Student: A proline sits in the middle of a loop on our target, a bacterial ABM domain-containing protein, and a nanobody is modelled against that loop.

The target sequence is: MIVRLWHGKTSTENAEAYMNYIMQTGVKDYRATPGNLNAQVWQKQEGDITHIWTVSWWVNIESIRAFAGKDYEKAKYYKEDKKYLLELEPTVQHYECFGEIR

The starting nanobody is: EVQLVESGGGLVKPGGSLRLSCAASGFTASKHQMFWFRQAPGKEREFVSAINTKGETNYADSVKGRFTISRDNAKNSLYLQMNSLRAEDTAVYYCVTQIDSGYLVRLYWGQGTLVTVSS

Co-folded model of the target and the binder:
């Protein structure tokens, strides 16, 4: 099982609006991809900056390629991400995940 | 209530075929991504195949070209056609559905059906 971890930063003022945006874009598209098991958004406020992670669980790398394309380590951005994000990280992290799925 | 009931498991010789069925109730199967997983004795559950709401599929490398996932919307059922069976395909096979309720995604598992591939 593979975890794909994307990280971004918004102003804390914009964090709720951005959360709603990514639920309708990236998270929705994760969940529609064959081989996606789950997708969540994690956040942590640090003063005027709020960190946001999208965390997604995948059965294999091929399922991630169905979402992200052949070069699956590149971040996938949507039209209005630039409106909210303080910077656009070019890549995302992937981890092997071991354990029971229940 | 969501329920998944697998059937069609049994004893088969190497090279043989089986067709597994999963009867779904309490939800509309065509509106959710569904999976087959399996668990061999002493091993973790492993992915076998997936089918999404658009009918797009994914397979584990170990079964690709031998197994076919399909769904019958009229019968609210999921299937796994297993061909060219091998001893390493021996496992309990689970039907799984992914149900999305907004911020929460849950996996629901059937009871499983045993497939034994032996001479």
């Amino acid at each position: 099982m593979i975890v794909r971890l994307w990280h971004g930063k918004t102003s804390t003022e914009n964090a709720e609006a951005y959360m709603n945006y990514i639920m309708q874009t990236g998270v929705k598209d994760y969940r529609a991809t064959p081989g996606n098991l789950n997708a969540q958004v994690w956040q942590k406020q640090e003063g005027d900056i709020t960190h946001i992670w999208t965390v997604s669980w995948w059965v294999n790398i091929e399922s991630i390629r169905a979402f992200a394309g052949k070069d699956y380590e590149k971040a996938k951005y949507y039209k209005e991400d630039k409106k909210y994000l303080l910077e656009l990280e070019p890549t995302v992290q992937h981890y092997e995940c071991f354990g029971e799925i229940r | 209530e969501v329920q998944l009931v697998e059937s069609g498991g049994g004893l088969v010789k190497p090279g043989g075929s089986l067709r597994l069925s999963c009867a779904a109730s309490g939800f509309t199967a065509s509106k959710h991504q569904m999976f087959w997983f399996r668990q061999a004795p002493g091993k973790e559950r492993e992915f076998v195949s997936a089918i999404n709401t658009k009918g797009e599929t994914n397979y584990a490398d170990s079964v690709k070209g031998r197994f076919t996932i399909s769904r019958d919307n009229a019968k609210n059922s999921l299937y796994l056609q297993m061909n060219s069976l091998r001893a390493e395909d021996t496992a309990v096979y689970y039907c799984v559905t992914q149900i999305d309720s907004g911020y929460l995604v849950r996996l629901y598992w059937g009871q499983g059906t045993l497939v034994t591939v032996s001479s």

How do the two meet?

Tutor: The structures and outcomes here are all computed, so experiments could tell a different story. Numbering runs sequentially along each chain, without an antibody scheme, and your proline is target P34. Binder Q33, N52 and N58 rest against it while hydrogen bonding to the loop's backbone. Binder Q98 bonds to the backbone of target N36 and L37, and binder D100 forms a salt bridge with target R31. The binder's aromatic F35, F37, F47 and W109 cover a hydrophobic patch made of target L37, V59 and I101.

Student: Taking that design as the parent, what does N52R in CDR2 do?

Tutor: It ranks far worse. Binder N52 hydrogen bonds to the backbone of target A32 and lies against P34, whereas with arginine the nanobody cannot be placed reliably. The long, charged side chain may not fit where a short amide does, though there are no trustworthy new contacts to confirm that.

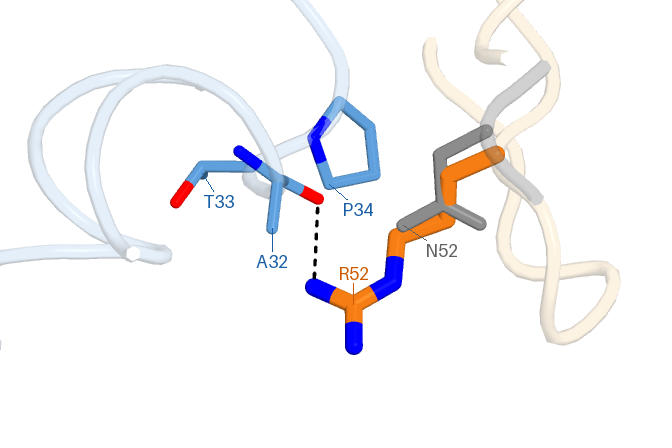
Binder substitution N52R is shown with the old side chain in gray, the new one in orange, and target A32, T33 and P34 in blue. Only one of the repeated predictions is pictured each time, with dashes for its possible hydrogen bonds; some don't hold up in repeat predictions, and the text doesn't count them.

Student: What about N52Q/V105A, which alters both CDR2 and CDR3?

Tutor: That pair comes out behind in the prediction. Glutamine reaches further than asparagine, bonding to the backbone of target R31, A32 and T33, and binder E56 settles against P34. Meanwhile, alanine gives up the valine's packing against target R31 and N38 and only grazes L37 and N38. That loss may outweigh the added hydrogen bonds, but neither substitution is tested alone.

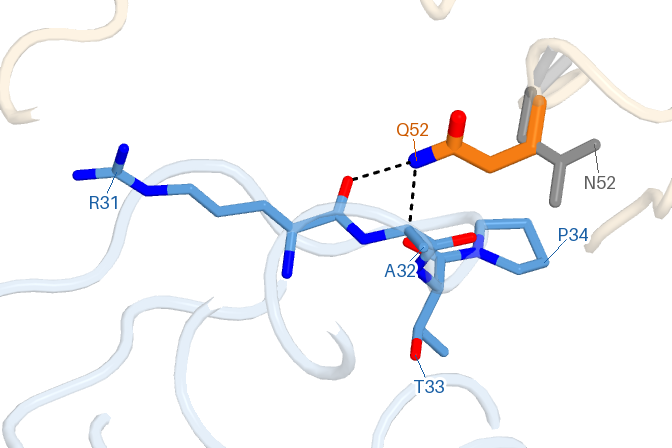
Binder N52Q is shown beside target R31, A32, T33 and P34.

Student: How does N58D in CDR2 fare?

Tutor: It is expected to reduce affinity. Aspartate still lies against target P34, and binder E56 gains contact there, but the asparagine's hydrogen bonds to the P34 backbone and to target N60 are gone. A backbone carbonyl needs a donor, which an amide supplies and a carboxylate cannot, so that is a likely cause.

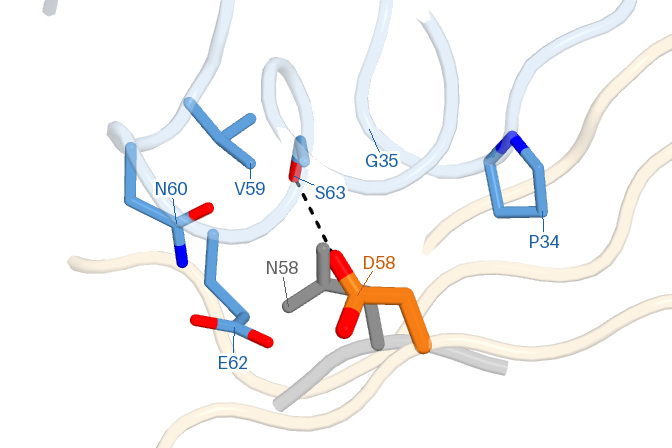
Binder N58D appears with target P34, N60, E62 and S63.

Student: And the same exchange at binder position 52, N52D?

Tutor: The calculation strongly disfavors it. No dependable binding arrangement emerges to compare with the parent's contacts at target A32 and P34. Since aspartate is about the size of asparagine, I would suspect the added charge or the missing donor for the A32 backbone.

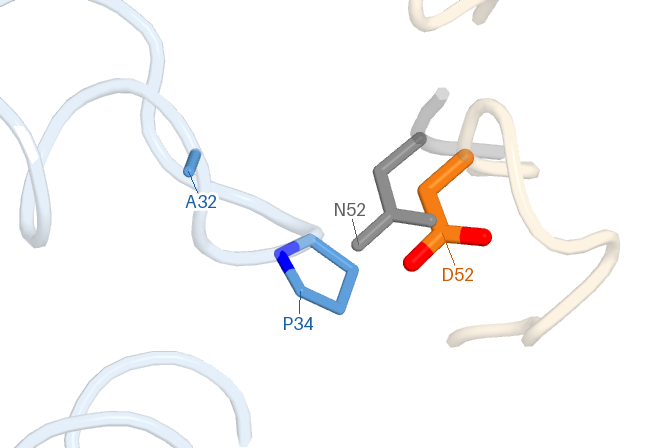
Binder N52D is drawn next to target A32 and P34.

Student: What happens with Q33I/E56S, in CDR1 and CDR2?

Tutor: It comes out far behind in the prediction, and the nanobody's placement becomes uncertain. In the parent, binder Q33 bonds to the backbone of target T33, G35 and N36, while binder E56 only brushes P34. Isoleucine's side chain cannot form hydrogen bonds, making it the likelier cause, although this trial does not separate the two.

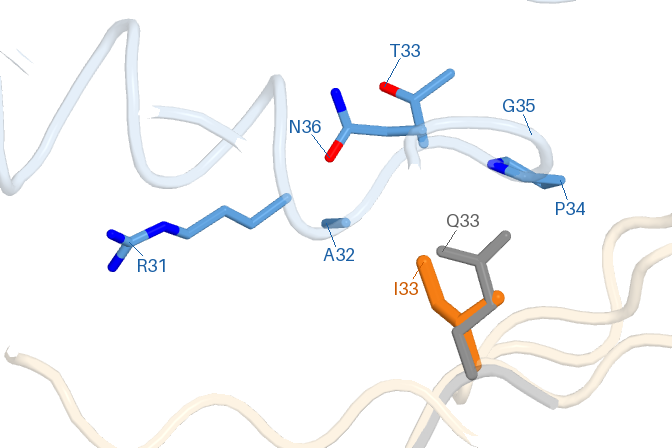
Binder Q33I is shown against the target stretch from R31 to N36.

Student: Does F35L in CDR1 change anything?

Tutor: It ranks about the same, so the parent stays. The phenylalanine rests on target L37, which the smaller leucine scarcely reaches, while binder A50 gains contact with target P34. One nonpolar contact may be making up for the other.

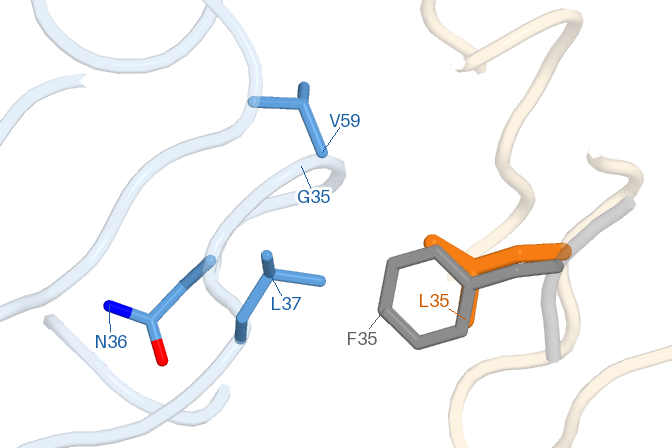
Binder F35L appears with target G35, N36, L37 and V59.

Student: What comes of A50G/Q98G, in CDR2 and CDR3?

Tutor: This variant is predicted to bind much more weakly, and it yields no credible complex. Binder A50 has only a faint contact with target G35 to lose, but Q98 bonds to the backbone of target N36 and L37. Glycine removes that side chain, and both glycines could loosen the binder's own backbone. Their separate effects are unknown.

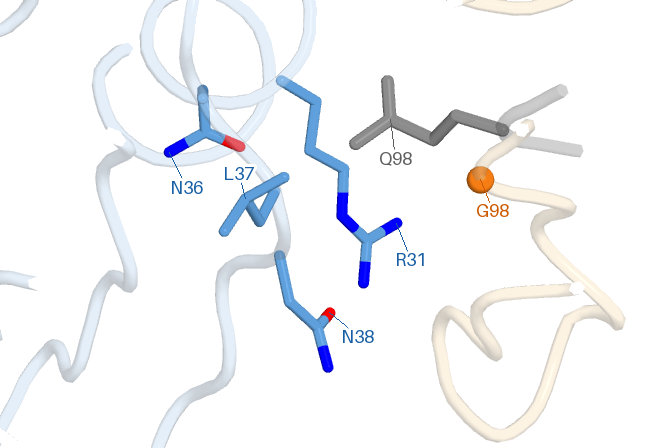
Binder Q98G is shown near target R31, N36, L37 and N38.

Student: How about L107I in CDR3?

Tutor: Predicted affinity is essentially unchanged. Leucine skims target L37 and I101, while isoleucine sits more fully against I101. That modest rearrangement of hydrophobic surface seems to matter little, and it is not carried forward.

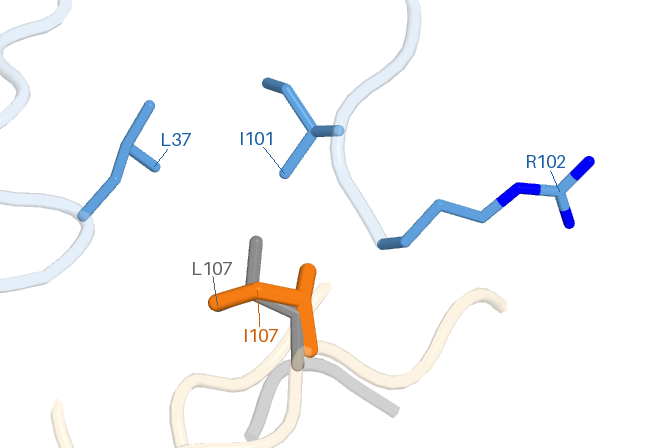
Binder L107I is drawn with target L37, I101 and R102.

Student: Back in CDR1, what does F35W do?

Tutor: It ranks worse than the parent. Tryptophan spreads beyond target L37 to G35, N36 and V59, and binder A50 meets P34, but binder W109 loses its contact with target I101. The larger ring may shift the nanobody enough to lift another part of the interface away.

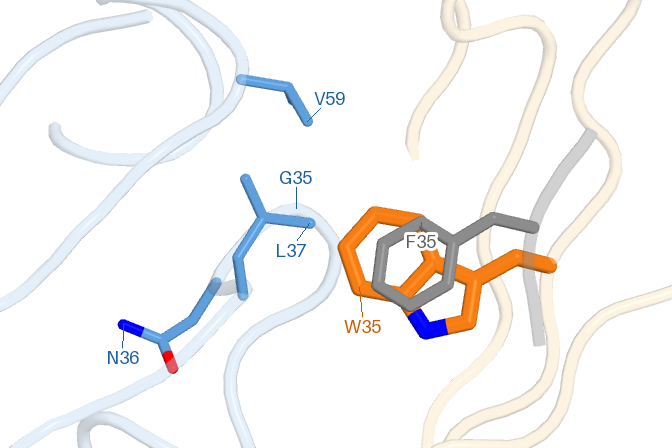
Binder F35W appears beside target G35, N36, L37 and V59.

Student: And tryptophan nearby, as Q33W?

Tutor: That is expected to reduce affinity sharply. The glutamine's hydrogen bonds around target P34 give way to a complex too uncertain to interpret. An indole has a donor, but it is bulky and rigid, and probably cannot follow the loop's backbone as a slender amide does.

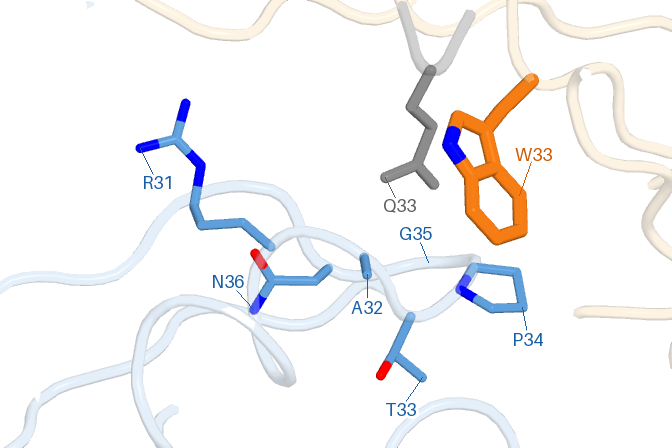
Binder Q33W is shown with target residues R31 through N36.

Student: What does tyrosine do there, in Q33Y?

Tutor: It also ranks far worse, again without a reliable placement. Its hydroxyl can hydrogen bond, but from the far end of a stiff ring. Together with the isoleucine and tryptophan variants, this suggests that the backbone of target T33, G35 and N36 suits both the shape and the polarity of glutamine.

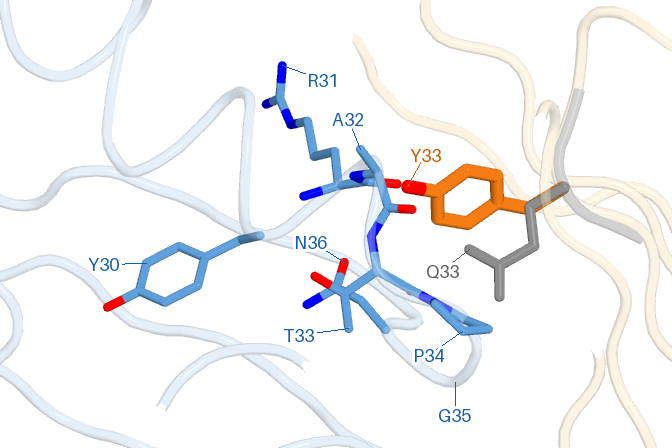
Binder Q33Y is laid onto the parent's pose, beside target residues Y30 through N36.

Student: Where does V105W in CDR3 land?

Tutor: About level with the parent in the prediction, and it is not kept. Valine lies against target R31 and N38, whereas tryptophan lies against L37 and N38. Binder A50 gains contact with target P34, but the backbone of binder G102 loses its hydrogen bond to R31. The gains and losses plausibly cancel.

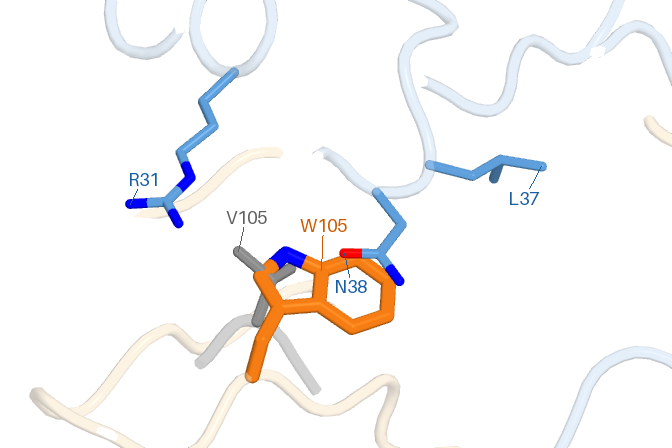
Binder V105W is drawn next to target R31, L37 and N38.

Student: What about two isoleucines, F35I/L107I?

Tutor: The calculation disfavors them. Binder I35 hardly reaches target L37, and I107 makes only glancing contact with L37 and I101. Binder A50 gains packing against target P34 and binder Q98 a hydrogen bond to N36, apparently without compensating. Since L107I alone is neutral, suspicion falls on F35I or the combination. Leucine is tolerated at 35, so isoleucine's branching near the backbone may be the difficulty.

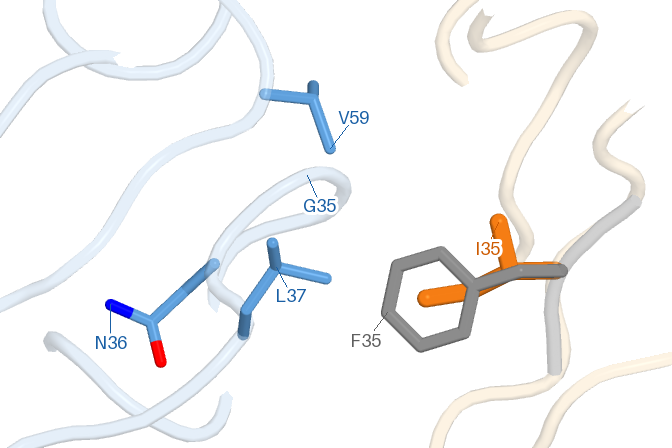
Binder F35I is shown with target G35, N36, L37 and V59.

Student: How does T57V in CDR2 compare?

Tutor: It makes no real difference to the ranking, and the parent is retained. Threonine and valine are similar in shape, and both merely graze target P34. Binder W109 loses its contact with target I101 at no evident cost, which cautions against blaming that loss alone for the F35W result.

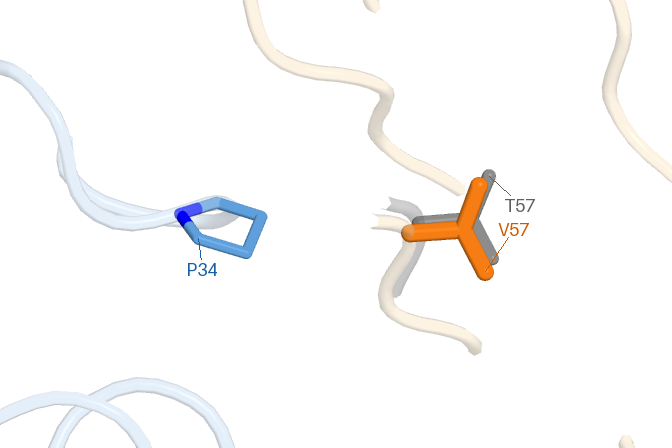
Binder T57V appears near target P34.

Student: What is the outcome for N58H/Y103F, in CDR2 and CDR3?

Tutor: It is predicted to bind more tightly and becomes the parent. Histidine gives up the bond to the target P34 backbone, but keeps the packing against P34 and the hydrogen bond to N60, and extends onto target E62 and S63. Binder Y103 only brushes target R31, and F103 has no consistent partner in this model. The histidine's broader contact is the likelier explanation, though the trial does not isolate it.

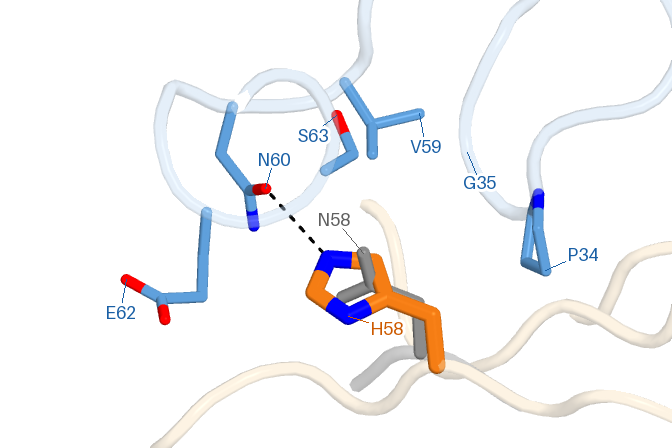
Binder N58H is shown among target P34, N60, E62 and S63.

Student: On that new parent, what does Q98K in CDR3 do?

Tutor: It comes out ahead in the prediction and is carried forward. Glutamine bonds to the backbone of target N36 and L37. Lysine bonds to the backbone of R31 and N36 and to the N36 side chain, while lying along L37. Its ammonium group suits carbonyl oxygens and its hydrocarbon stem suits leucine. That seems to outweigh two losses: binder Q33's bond to the N36 backbone and binder D100's packing against R31.

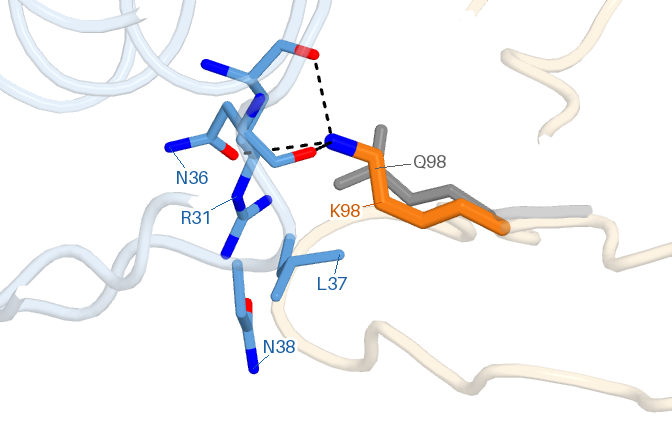
Binder Q98K is drawn with target R31, N36, L37 and N38.

Student: With K98 in place, how does E56R/V105I do?

Tutor: It is predicted to bind more weakly, so both substitutions are dropped. Arginine rests against target P34, which glutamate only skims, and binder A50 joins it. Isoleucine keeps the valine's contacts with target R31 and N38, but binder G102 loses its backbone bond to R31. That bond also disappears in the neutral V105W trial, so the contacts do not fully explain this result.

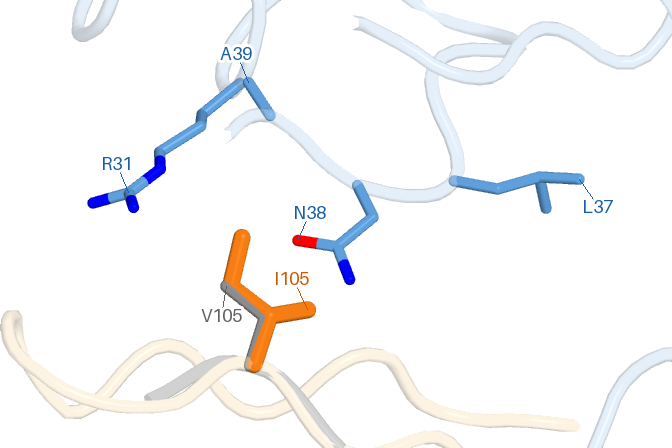
Binder V105I appears beside target R31, L37, N38 and A39.

Student: And E56Q/F103Y, which restores the tyrosine?

Tutor: The calculation has no clear preference, and the parent stands. Glutamine, like glutamate, makes only slight contact with target P34. Binder F103 is marginally near target R31 in this comparison, and tyrosine finds no lasting partner. This hints that H58 accounts for the earlier paired gain, although E56Q could mask an effect.

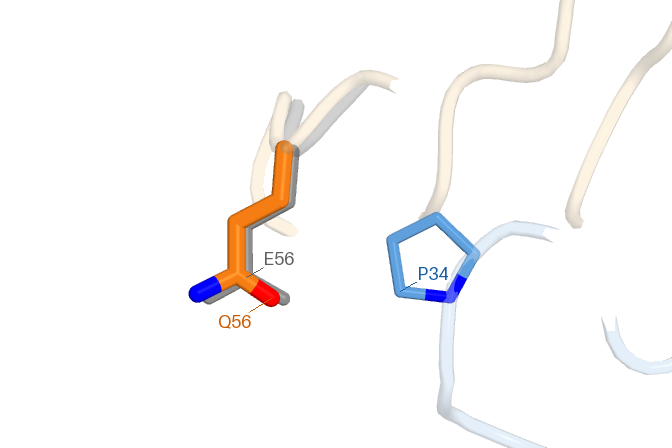
Binder E56Q is shown near target P34.

Student: What does V105T give?

Tutor: It is expected to enhance affinity, and it becomes the parent. Threonine gives up the valine's packing against target R31, but stays against N38 and adds a hydrogen bond to it. Elsewhere, binder Q33 bonds to the target R31 backbone, binder F37 picks up contact with L37, and binder A50 meets P34. A hydroxyl on a valine-sized side chain probably suits the polar N38 without crowding its neighbors.

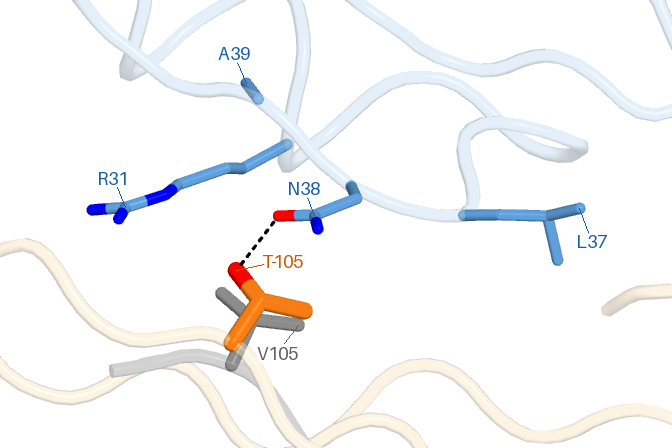
Binder V105T is drawn with target R31, L37, N38 and A39.

Student: Which design is best overall?

Tutor: The one carrying N58H/Q98K/Y103F/V105T. It ranks far better than the start, and its interface is predicted with confidence.

Its sequence is: EVQLVESGGGLVKPGGSLRLSCAASGFTASKHQMFWFRQAPGKEREFVSAINTKGETHYADSVKGRFTISRDNAKNSLYLQMNSLRAEDTAVYYCVTKIDSGFLTRLYWGQGTLVTVSS

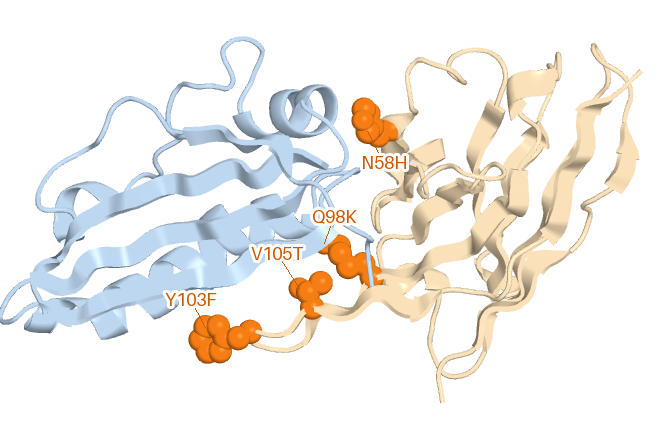
The whole final complex is shown with the target in pale blue, the binder in pale orange, and the side chains that differ from the start as orange spheres.

Student: So what does this target want from a binder?

Tutor: The predictions favor well-fitted hydrogen bond donors around target R31 to N38, with packing against P34. That means keeping the amides of binder Q33 and N52, which bond to the target backbone, and using lysine at 98 to reach R31 and N36. Binder 105 does best as threonine, bonded to target N38. Histidine appears to suit binder 58, where it links target P34 with N60, E62 and S63.

Around that core, binder D100 and G102 hold target R31, while binder F35, F37, F47 and W109 cover the patch at target L37, V59 and I101. Of these binder positions only 35 is varied, and it accepts phenylalanine or leucine. Binder F103 lies against target M19 and M23 in the final model, but its own contribution is unproven.

The calculation argues most strongly against large aromatics at binder 33 and arginine or aspartate at 52. It also disfavors aspartate at 58 and tryptophan at 35, while paired substitutions cast doubt on isoleucine at 33 or 35 and glycine at 98. Conservative changes at 57 and 107 make little difference. Extra contact alone does not reliably raise predicted affinity, so match each side chain's reach and hydrogen bonding to the target groups it faces.